The starting design is an 80-residue helical minibinder that sits with its first two helices against guanine deaminase from Chloroflexota (the sequence shown may be one domain of the enzyme).

Target sequence: MAHEDFMREAIKEGRTALESGNRPFACVLIKDGQVVARSYNRVVEDQDPTSHAELNIVRSFCSENRITDLSDYAMYTDAEPCAMCSSAIAWANLSMVAFGADRNDGPFDYPRQVDLSCEEVIRRSGRQVKVVPHILREECAALFKEFSQT

Starting binder: NRRNLYDGETEEERRERQREFVKAFRKFVREYFEENGLDPKLPIEYSEQVYGQLLKEGIEFSPEGLREAERRFIEYLANQ

Computed backbone of the complex, before any changes:
């Protein structure tokens, strides 16, 4: 299945991040059925509280390719984007964002995210980004549970 | 792209060495908390702060680097 295959690519990137001492939040960018970019959370590595996988992939891919509109692209991310990243997704005008585990999955000890769901942020943006929740939800949540126990 | 890469080492081998370093450091942190009667569920942020700084400084993923990471963690806690 195409959705699940791409989400497994995000999960693979998240596991690599976990093994390097970073948080296992990761995403991939898809165009024409192919992975064209990968990113993971670099908050620890960069010492930057905004260095989220989704924000990083939008910033780096757009700057590297000299484009500002990602309407031909889809994102698969192992965790529901926070309000910051959801806004970046909307500003980049992605055709779709699919996520695995949502904000209520997993035992996180981190401070609460901004209390706005990805779907709500996208809806308020007026952009036509399709939001597809819960692709491989249990696999994504298991990775985060593993992280919380290490 | 040569950071923390030994002569003749592949990137995959370096990643494996980093994985073992991270595993050992996290084990040290957990054992240190337990041994000193500290809450073993203290936020992971403490170890992330120390590890993130060490990464920025280019810590070597080696036994010597691990000892330095352990020392820096103890210093960090002492100053909290």
């Amino acid at each position: 299945m195409a959705h699940e295959d791409f989400m497994r690519e995000a999960i693979k990137e998240g596991r690599t991040a976990l093994e390097s001492g970073n948080r296992p939040f990761a995403c991939v960018l898809i165009k024409d059925g192919q992975v064209v970019a990968r990113s993971y959370n670099r908050v620890v590595e960069d010492q930057d509280p905004t260095s989220h996988a989704e924000l990083n992939i939008v910033r780096s891919f757009c700057s590297e390719n000299r484009i500002t509109d990602l309407s031909d692209y889809a994102m698969y991310t192992d965790a529901e984007p926070c309000a910051m990243c959801s806004s970046a997704i909307a500003w980049a005008n992605l055709s779709m964002v699919a996520f695995g585990a949502d904000r209520n999955d997993g035992p996180f000890d981190y401070p609460r995210q901004v209390d706005l769901s990805c779907e709500e942020v996208i809806r308020r943006s007026g952009r036509q980004v399709k939001v597809v929740p819960h692709i491989l939800r249990e696999e994504c949540a298991a990775l985060f549970k593993e992280f919380s126990q290490t | 792209n040569r950071r923390n890469l030994y002569d003749g080492e592949t990137e995959e081998e370096r990643r494996e060495r980093q994985r073992e370093f991270v595993k050992a450091f996290r084990k040290f942190v957990r054992e240190y908390f337990e041994e000193n009667g500290l809450d073993p569920k203290l936020p992971i942020e403490y170890s992330e702060q120390v590890y993130g700084q060490l990464l920025k400084e280019g810590i070597e993923f080696s036994p010597e680097g691990l000892r330095e990471a352990e020392r820096r963690f103890i210093e960090y806690l002492a100053n909290q």

Nothing here is measured: the structures are predictions, and every verdict on binding is inferred from them.

Binder helix 1 lies over the end of a target helix. Its Gln18 hydrogen bonds to the backbone of target Ser20, its Arg19 forms a salt bridge with target Glu19, and its Val22 rests on target Ser20 and Gly21. From helix 2, Tyr51 covers that same Ser20 and Gly21 patch and also hydrogen bonds to the Ser20 backbone, while Glu48 pairs with target Arg23 and lies against target Val44. Elsewhere on helix 2, Ile44 meets target Phe147, Glu45 meets target Tyr110, and Leu55 meets the target's own Glu45. Each mutant is a change to the binder, made on the best design so far and compared with it.

E48V, in helix 2, is predicted to be strongly deleterious. Valine is short, branched and uncharged, so it cannot replace the glutamate's salt bridge with target Arg23. The mutant has no reliable placement on the target, leaving no new contacts to inspect, but the lost charge pair is a likely cause.

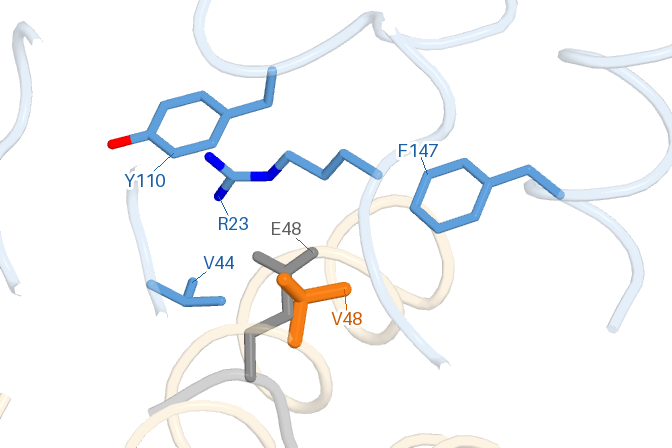
E48V with target Arg23, Val44, Tyr110 and Phe147, showing the old side chain in gray, the new one in orange and the target residues in blue. Here and below, any dashes link polar atoms that lie close in one sampled model; the description keeps to bonds found in a majority of the models.

For E48D, the predicted effect is negative. Aspartate keeps both the salt bridge with target Arg23 and the contact with target Val44. Elsewhere, binder Tyr51 stops resting on target Ser20, and binder Arg26 gains a hydrogen bond to the backbone of target Gly21. An acid that is one carbon shorter may have to shift the binder to reach its partner, which suggests that length matters along with charge.

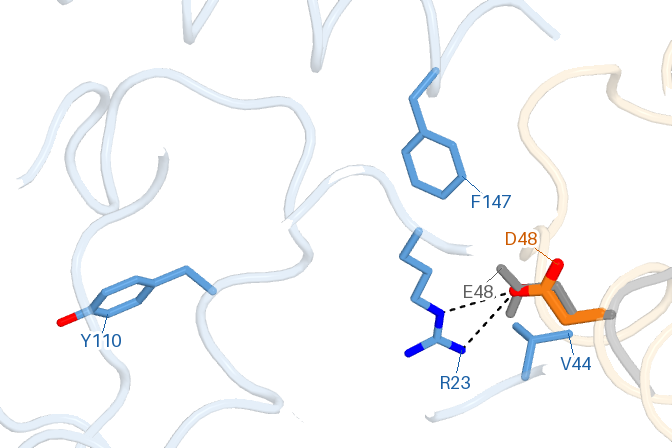
E48D beside target Arg23, Val44, Tyr110 and Phe147.

E48A is predicted to be deleterious. Alanine offers target Arg23 no charge, and the binding mode becomes uncertain. It fares less badly than valine, perhaps because alanine suits a helix better, but all three replacements fall short of glutamate, so Glu48 stays.

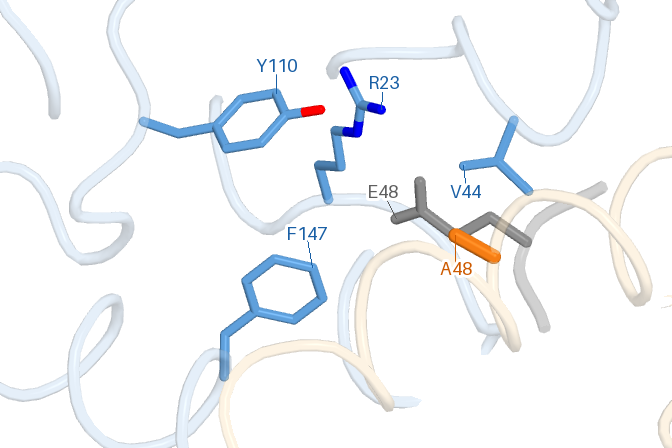
E48A with target Arg23, Val44, Tyr110 and Phe147 around it.

R67E, in helix 3, comes out neutral in the prediction. Neither side chain makes a consistent contact with the target, which probably explains why even a charge reversal is tolerated. The starting design remains the best so far.

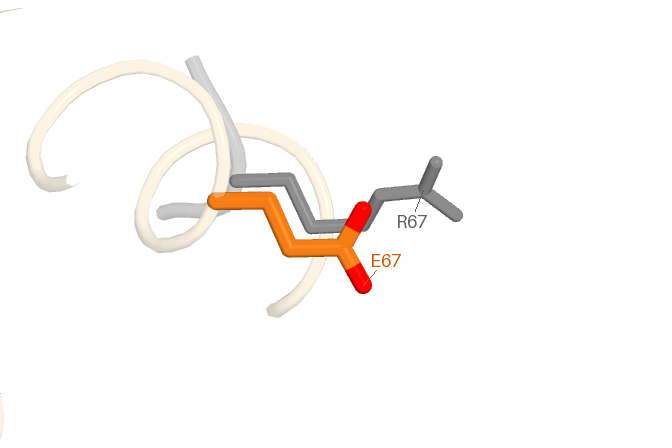
R67E, with no target residue near enough to draw.

D39N, in the loop before helix 2, is predicted to be beneficial. The change removes a negative charge while keeping about the same shape. Neither aspartate nor asparagine has a steady partner on the target, so the contacts do not explain the gain. D39N is carried forward.

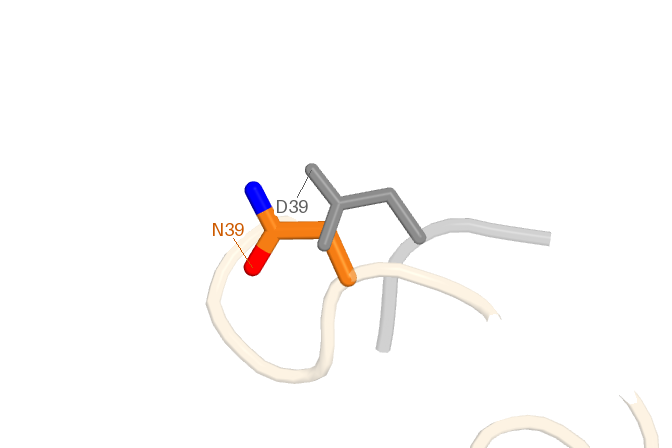
D39N, shown without target residues because none is close enough.

R19Q, in helix 1, has a neutral predicted effect. Glutamine still lies against target Glu19 and exchanges the arginine's salt bridge for a hydrogen bond. An uncharged polar partner appears to be adequate here, but it brings no advantage and is not kept.

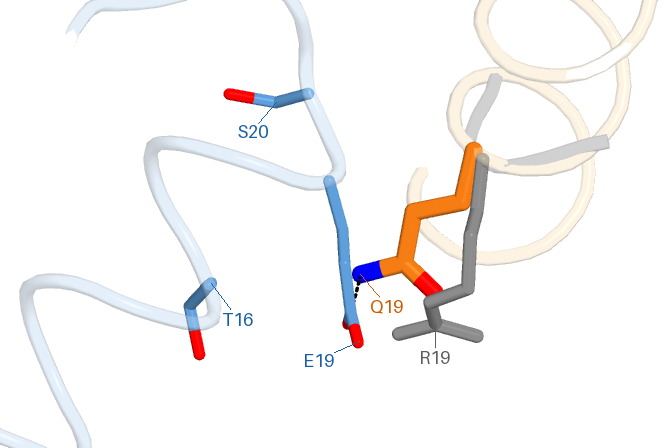
R19Q near target Thr16, Glu19 and Ser20.

With R19K, the predicted effect is positive. Lysine lies against target Glu19 and forms a salt bridge with it, just as arginine does. Its compact charged tip may fit this spot better than arginine's broad, flat one, although the contacts themselves do not distinguish the two. The best design so far now carries D39N and R19K.

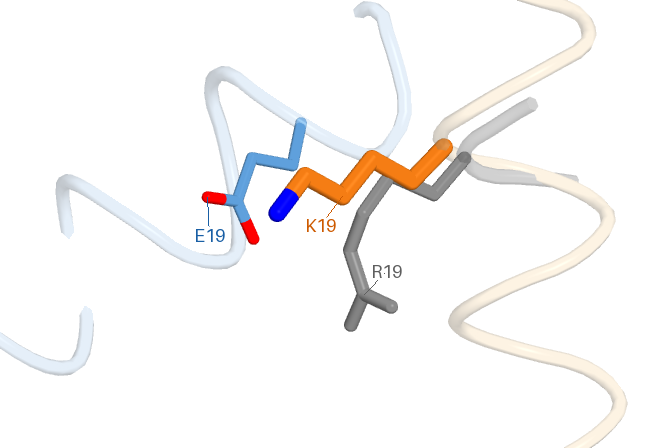
R19K next to target Glu19.

E45V, in helix 2, is predicted to be neutral. The binder's glutamate leans on target Tyr110, whereas valine has no lasting contact with the target. Losing that contact at no apparent cost suggests that it contributes little. The change is not adopted.

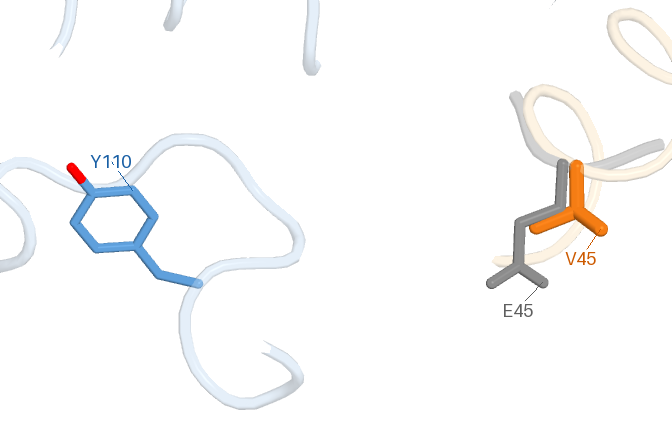
E45V next to target Tyr110.

The predicted effect of Q18F, in helix 1, is strongly negative. Glutamine sits against target Ser20 and hydrogen bonds to its backbone, and with phenylalanine no dependable complex emerges. The ring cannot make that bond and may also be too bulky for the space. This one mutant cannot separate those explanations.

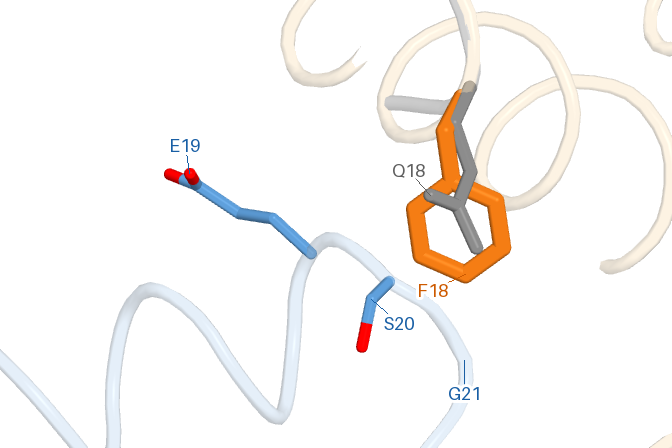
Q18F laid onto the earlier design's pose, with target Glu19, Ser20 and Gly21.

K19H is predicted to be deleterious. Histidine still touches target Glu19, but the salt bridge is gone. Binder Arg26 also gives up a hydrogen bond to the backbone of target Leu18 and makes one to target Thr150. Lost charge is unlikely to be the whole story, since glutamine does about as well as arginine here. More plausibly, the position needs a flexible side chain that can make a polar bond to target Glu19, which histidine does not do in this model.

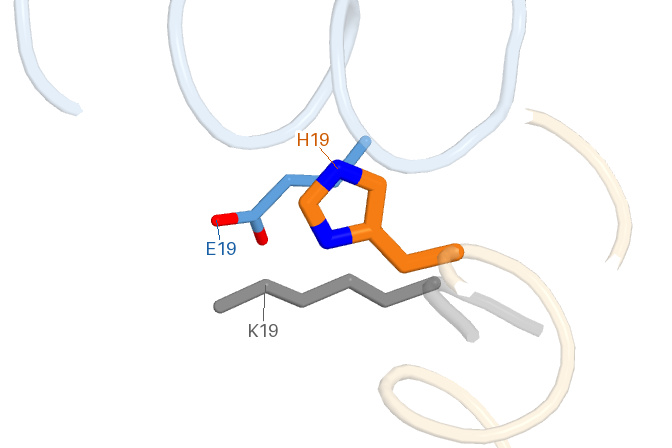
K19H alongside target Glu19.

For E45D, the prediction is neutral. The shorter acid only grazes target Tyr110, where glutamate rests against it. This agrees with the valine result, as binder position 45 seems to be peripheral. Glutamate is retained.

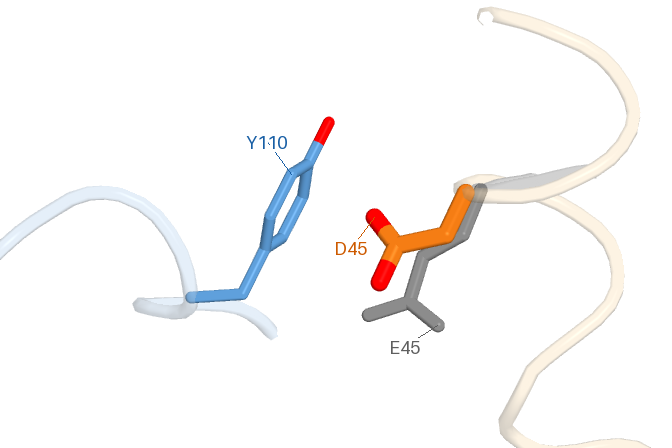
E45D alongside target Tyr110.

R26E, in helix 1, is predicted to be highly deleterious. In the best design so far, Arg26 hydrogen bonds to the backbone of target Leu18 and lies against target Thr150. The mutant cannot be placed on the target with any confidence. Backbone carbonyls near the end of a helix favor hydrogen bond donors and positive charge, so glutamate probably removes a useful bond and adds repulsion as well.

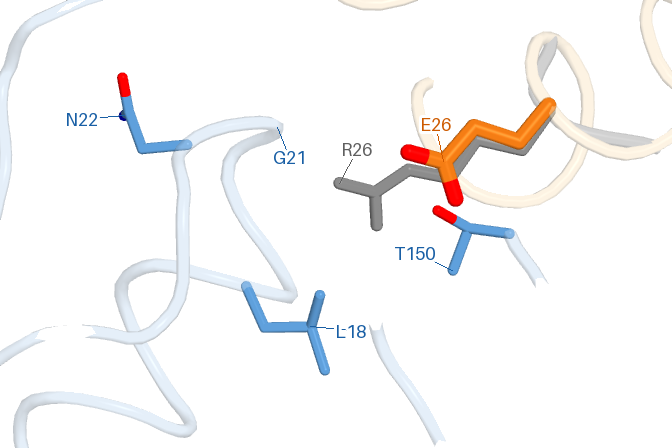
R26E superimposed on the earlier design's pose, with target Leu18, Gly21, Asn22 and Thr150.

L42I, near the start of helix 2, is neutral in its predicted effect. The change moves the branch point of a hydrophobic side chain, and neither version engages the target consistently. Leucine stays.

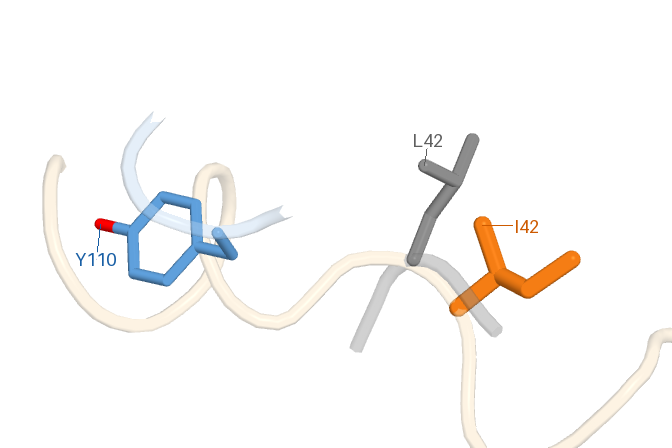
L42I with target Tyr110 in view.

R26I has a negative predicted effect. Isoleucine keeps the contact with target Thr150 but cannot hydrogen bond to the backbone of target Leu18. Binder Arg30 picks up a hydrogen bond to the Thr150 backbone, while binder Glu48 loses its close packing with target Arg23. Taken with R26E, this suggests that a long, positive donor suits position 26, a hydrophobic residue does only part of the job, and an acid is the poorest fit.

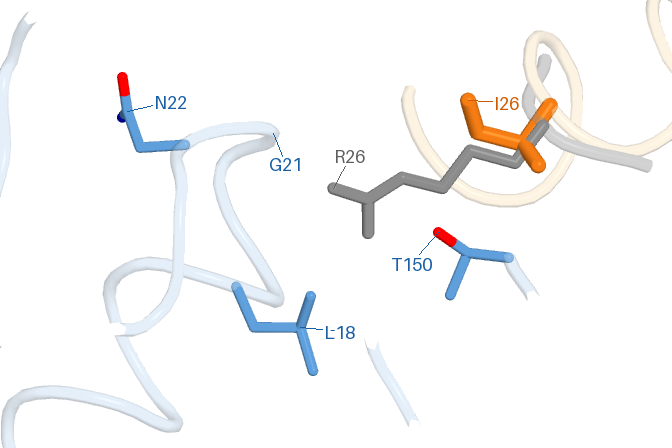
R26I among target Leu18, Gly21, Asn22 and Thr150.

For Y51D, in helix 2, the predicted effect is strongly negative. Tyrosine covers target Ser20 and Gly21 and hydrogen bonds to the Ser20 backbone, while the aspartate mutant has no well-defined position on the target. A short acid probably leaves that patch uncovered and brings an unwelcome charge near its backbone oxygens.

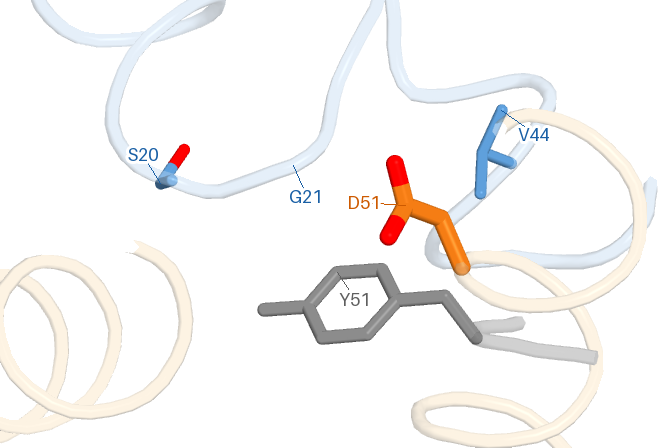
Y51D facing target Ser20, Gly21 and Val44.

I44V, in helix 2, is predicted to be neutral. In the best design so far, isoleucine touches target Phe147 and Ser148, and valine, one carbon smaller, keeps only the Phe147 contact. That hydrophobic contact appears to be sufficient, but nothing is gained and isoleucine remains.

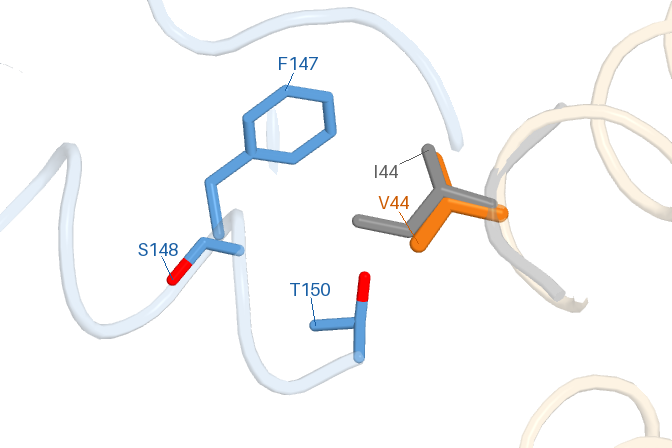
I44V near target Phe147, Ser148 and Thr150.

P43R, early in helix 2, is predicted to be strongly beneficial. Proline has no regular contact with the target, whereas arginine reaches the end of the target chain and hydrogen bonds to the backbone of Ser148 and Thr150. Binder Arg30 also settles against target Thr150, and binder Glu48 against target Tyr110. The likely reason for the gain is that a long donor side chain adds an anchor on available backbone oxygens, though removing proline may also alter the start of the helix. P43R joins D39N and R19K in the best design so far.

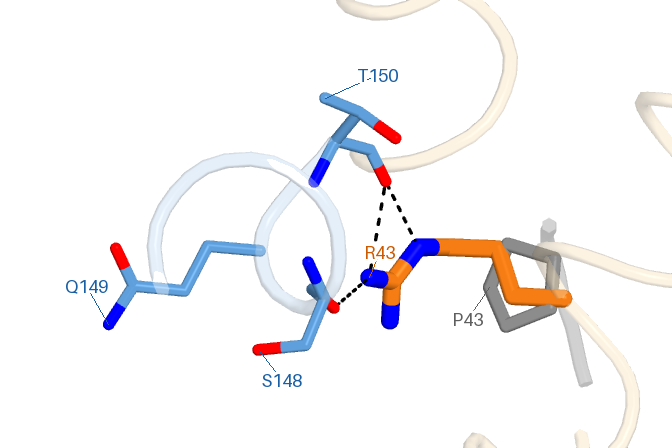
P43R with target Ser148, Gln149 and Thr150.

Y51F has a neutral predicted effect. Without the hydroxyl, the ring loses its hydrogen bond and its contact with target Ser20, but it still lies on target Gly21. Binder Ile44 and Glu48 also lose their contacts with target Tyr110, including a hydrogen bond from Glu48. Set beside Y51D, this suggests that the aromatic ring matters more than the hydroxyl. Tyrosine is kept.

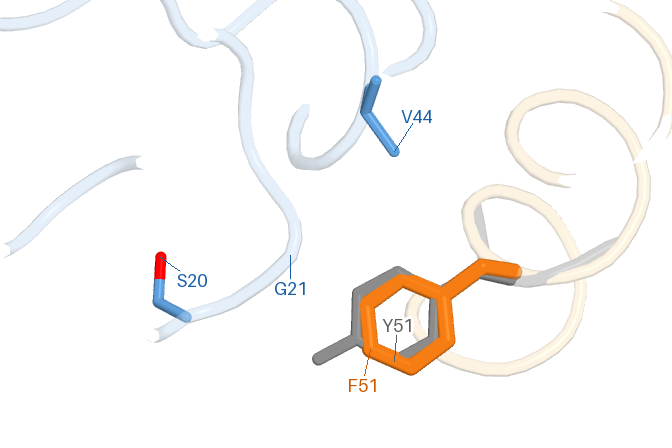
Y51F facing target Ser20, Gly21 and Val44.

Q53R, in helix 2, is predicted to be neutral. Glutamine and arginine both only brush target Gln47, so the added length and charge find no new partner. Binder Ile44 and Glu48 again lose their contacts with target Tyr110 at no evident cost, which hints that those contacts are secondary. The change is not carried forward.

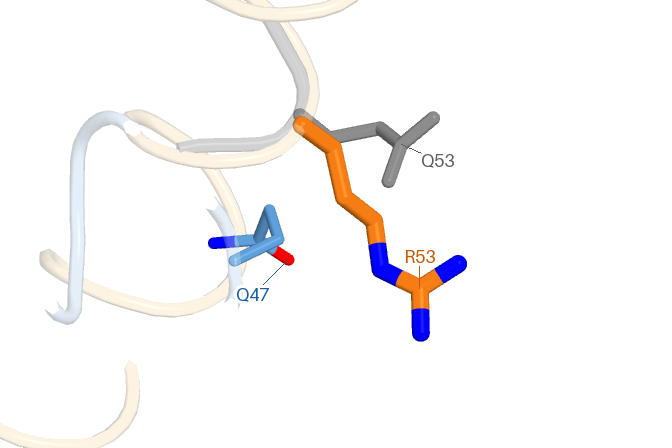
Q53R beside target Gln47.

The best design overall carries R19K, D39N and P43R. It is predicted to be far better than the starting design, and its interface is modelled with confidence.

Final binder: NRRNLYDGETEEERRERQKEFVKAFRKFVREYFEENGLNPKLRIEYSEQVYGQLLKEGIEFSPEGLREAERRFIEYLANQ

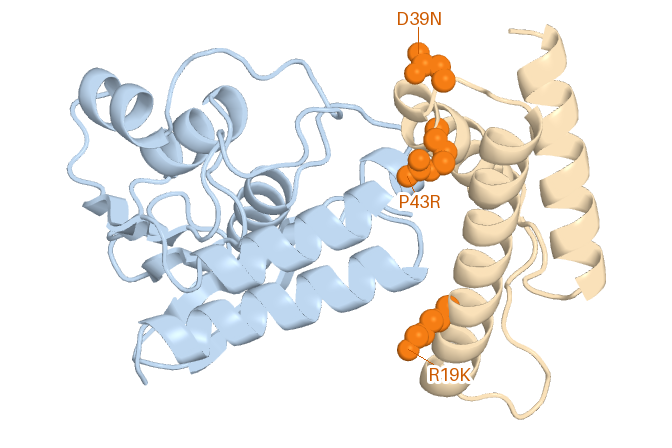
The whole final complex, with the target in pale blue, the binder in pale orange and the side chains from R19K, D39N and P43R as orange spheres.

Against this target, the predictions favor a binder that offers hydrogen bond donors to exposed backbone in two places. Around target Leu18 to Gly21, that means binder Gln18 and Arg26, with an aromatic ring at binder position 51 lying over target Gly21. At target Ser148 and Thr150, it means binder Arg43. Two charge pairs support these anchors: a full-length glutamate at binder position 48 for target Arg23, and lysine, the best residue tried at binder position 19, for target Glu19. Asparagine is also favored at binder position 39, for no reason visible in the contacts, while positions 42, 44, 45, 53 and 67 tolerate the changes tried. In the binder, the predictions argue against shortening or neutralizing Glu48, putting phenylalanine at 18, histidine at 19 or isoleucine at 26, and placing an acid at 26 or 51.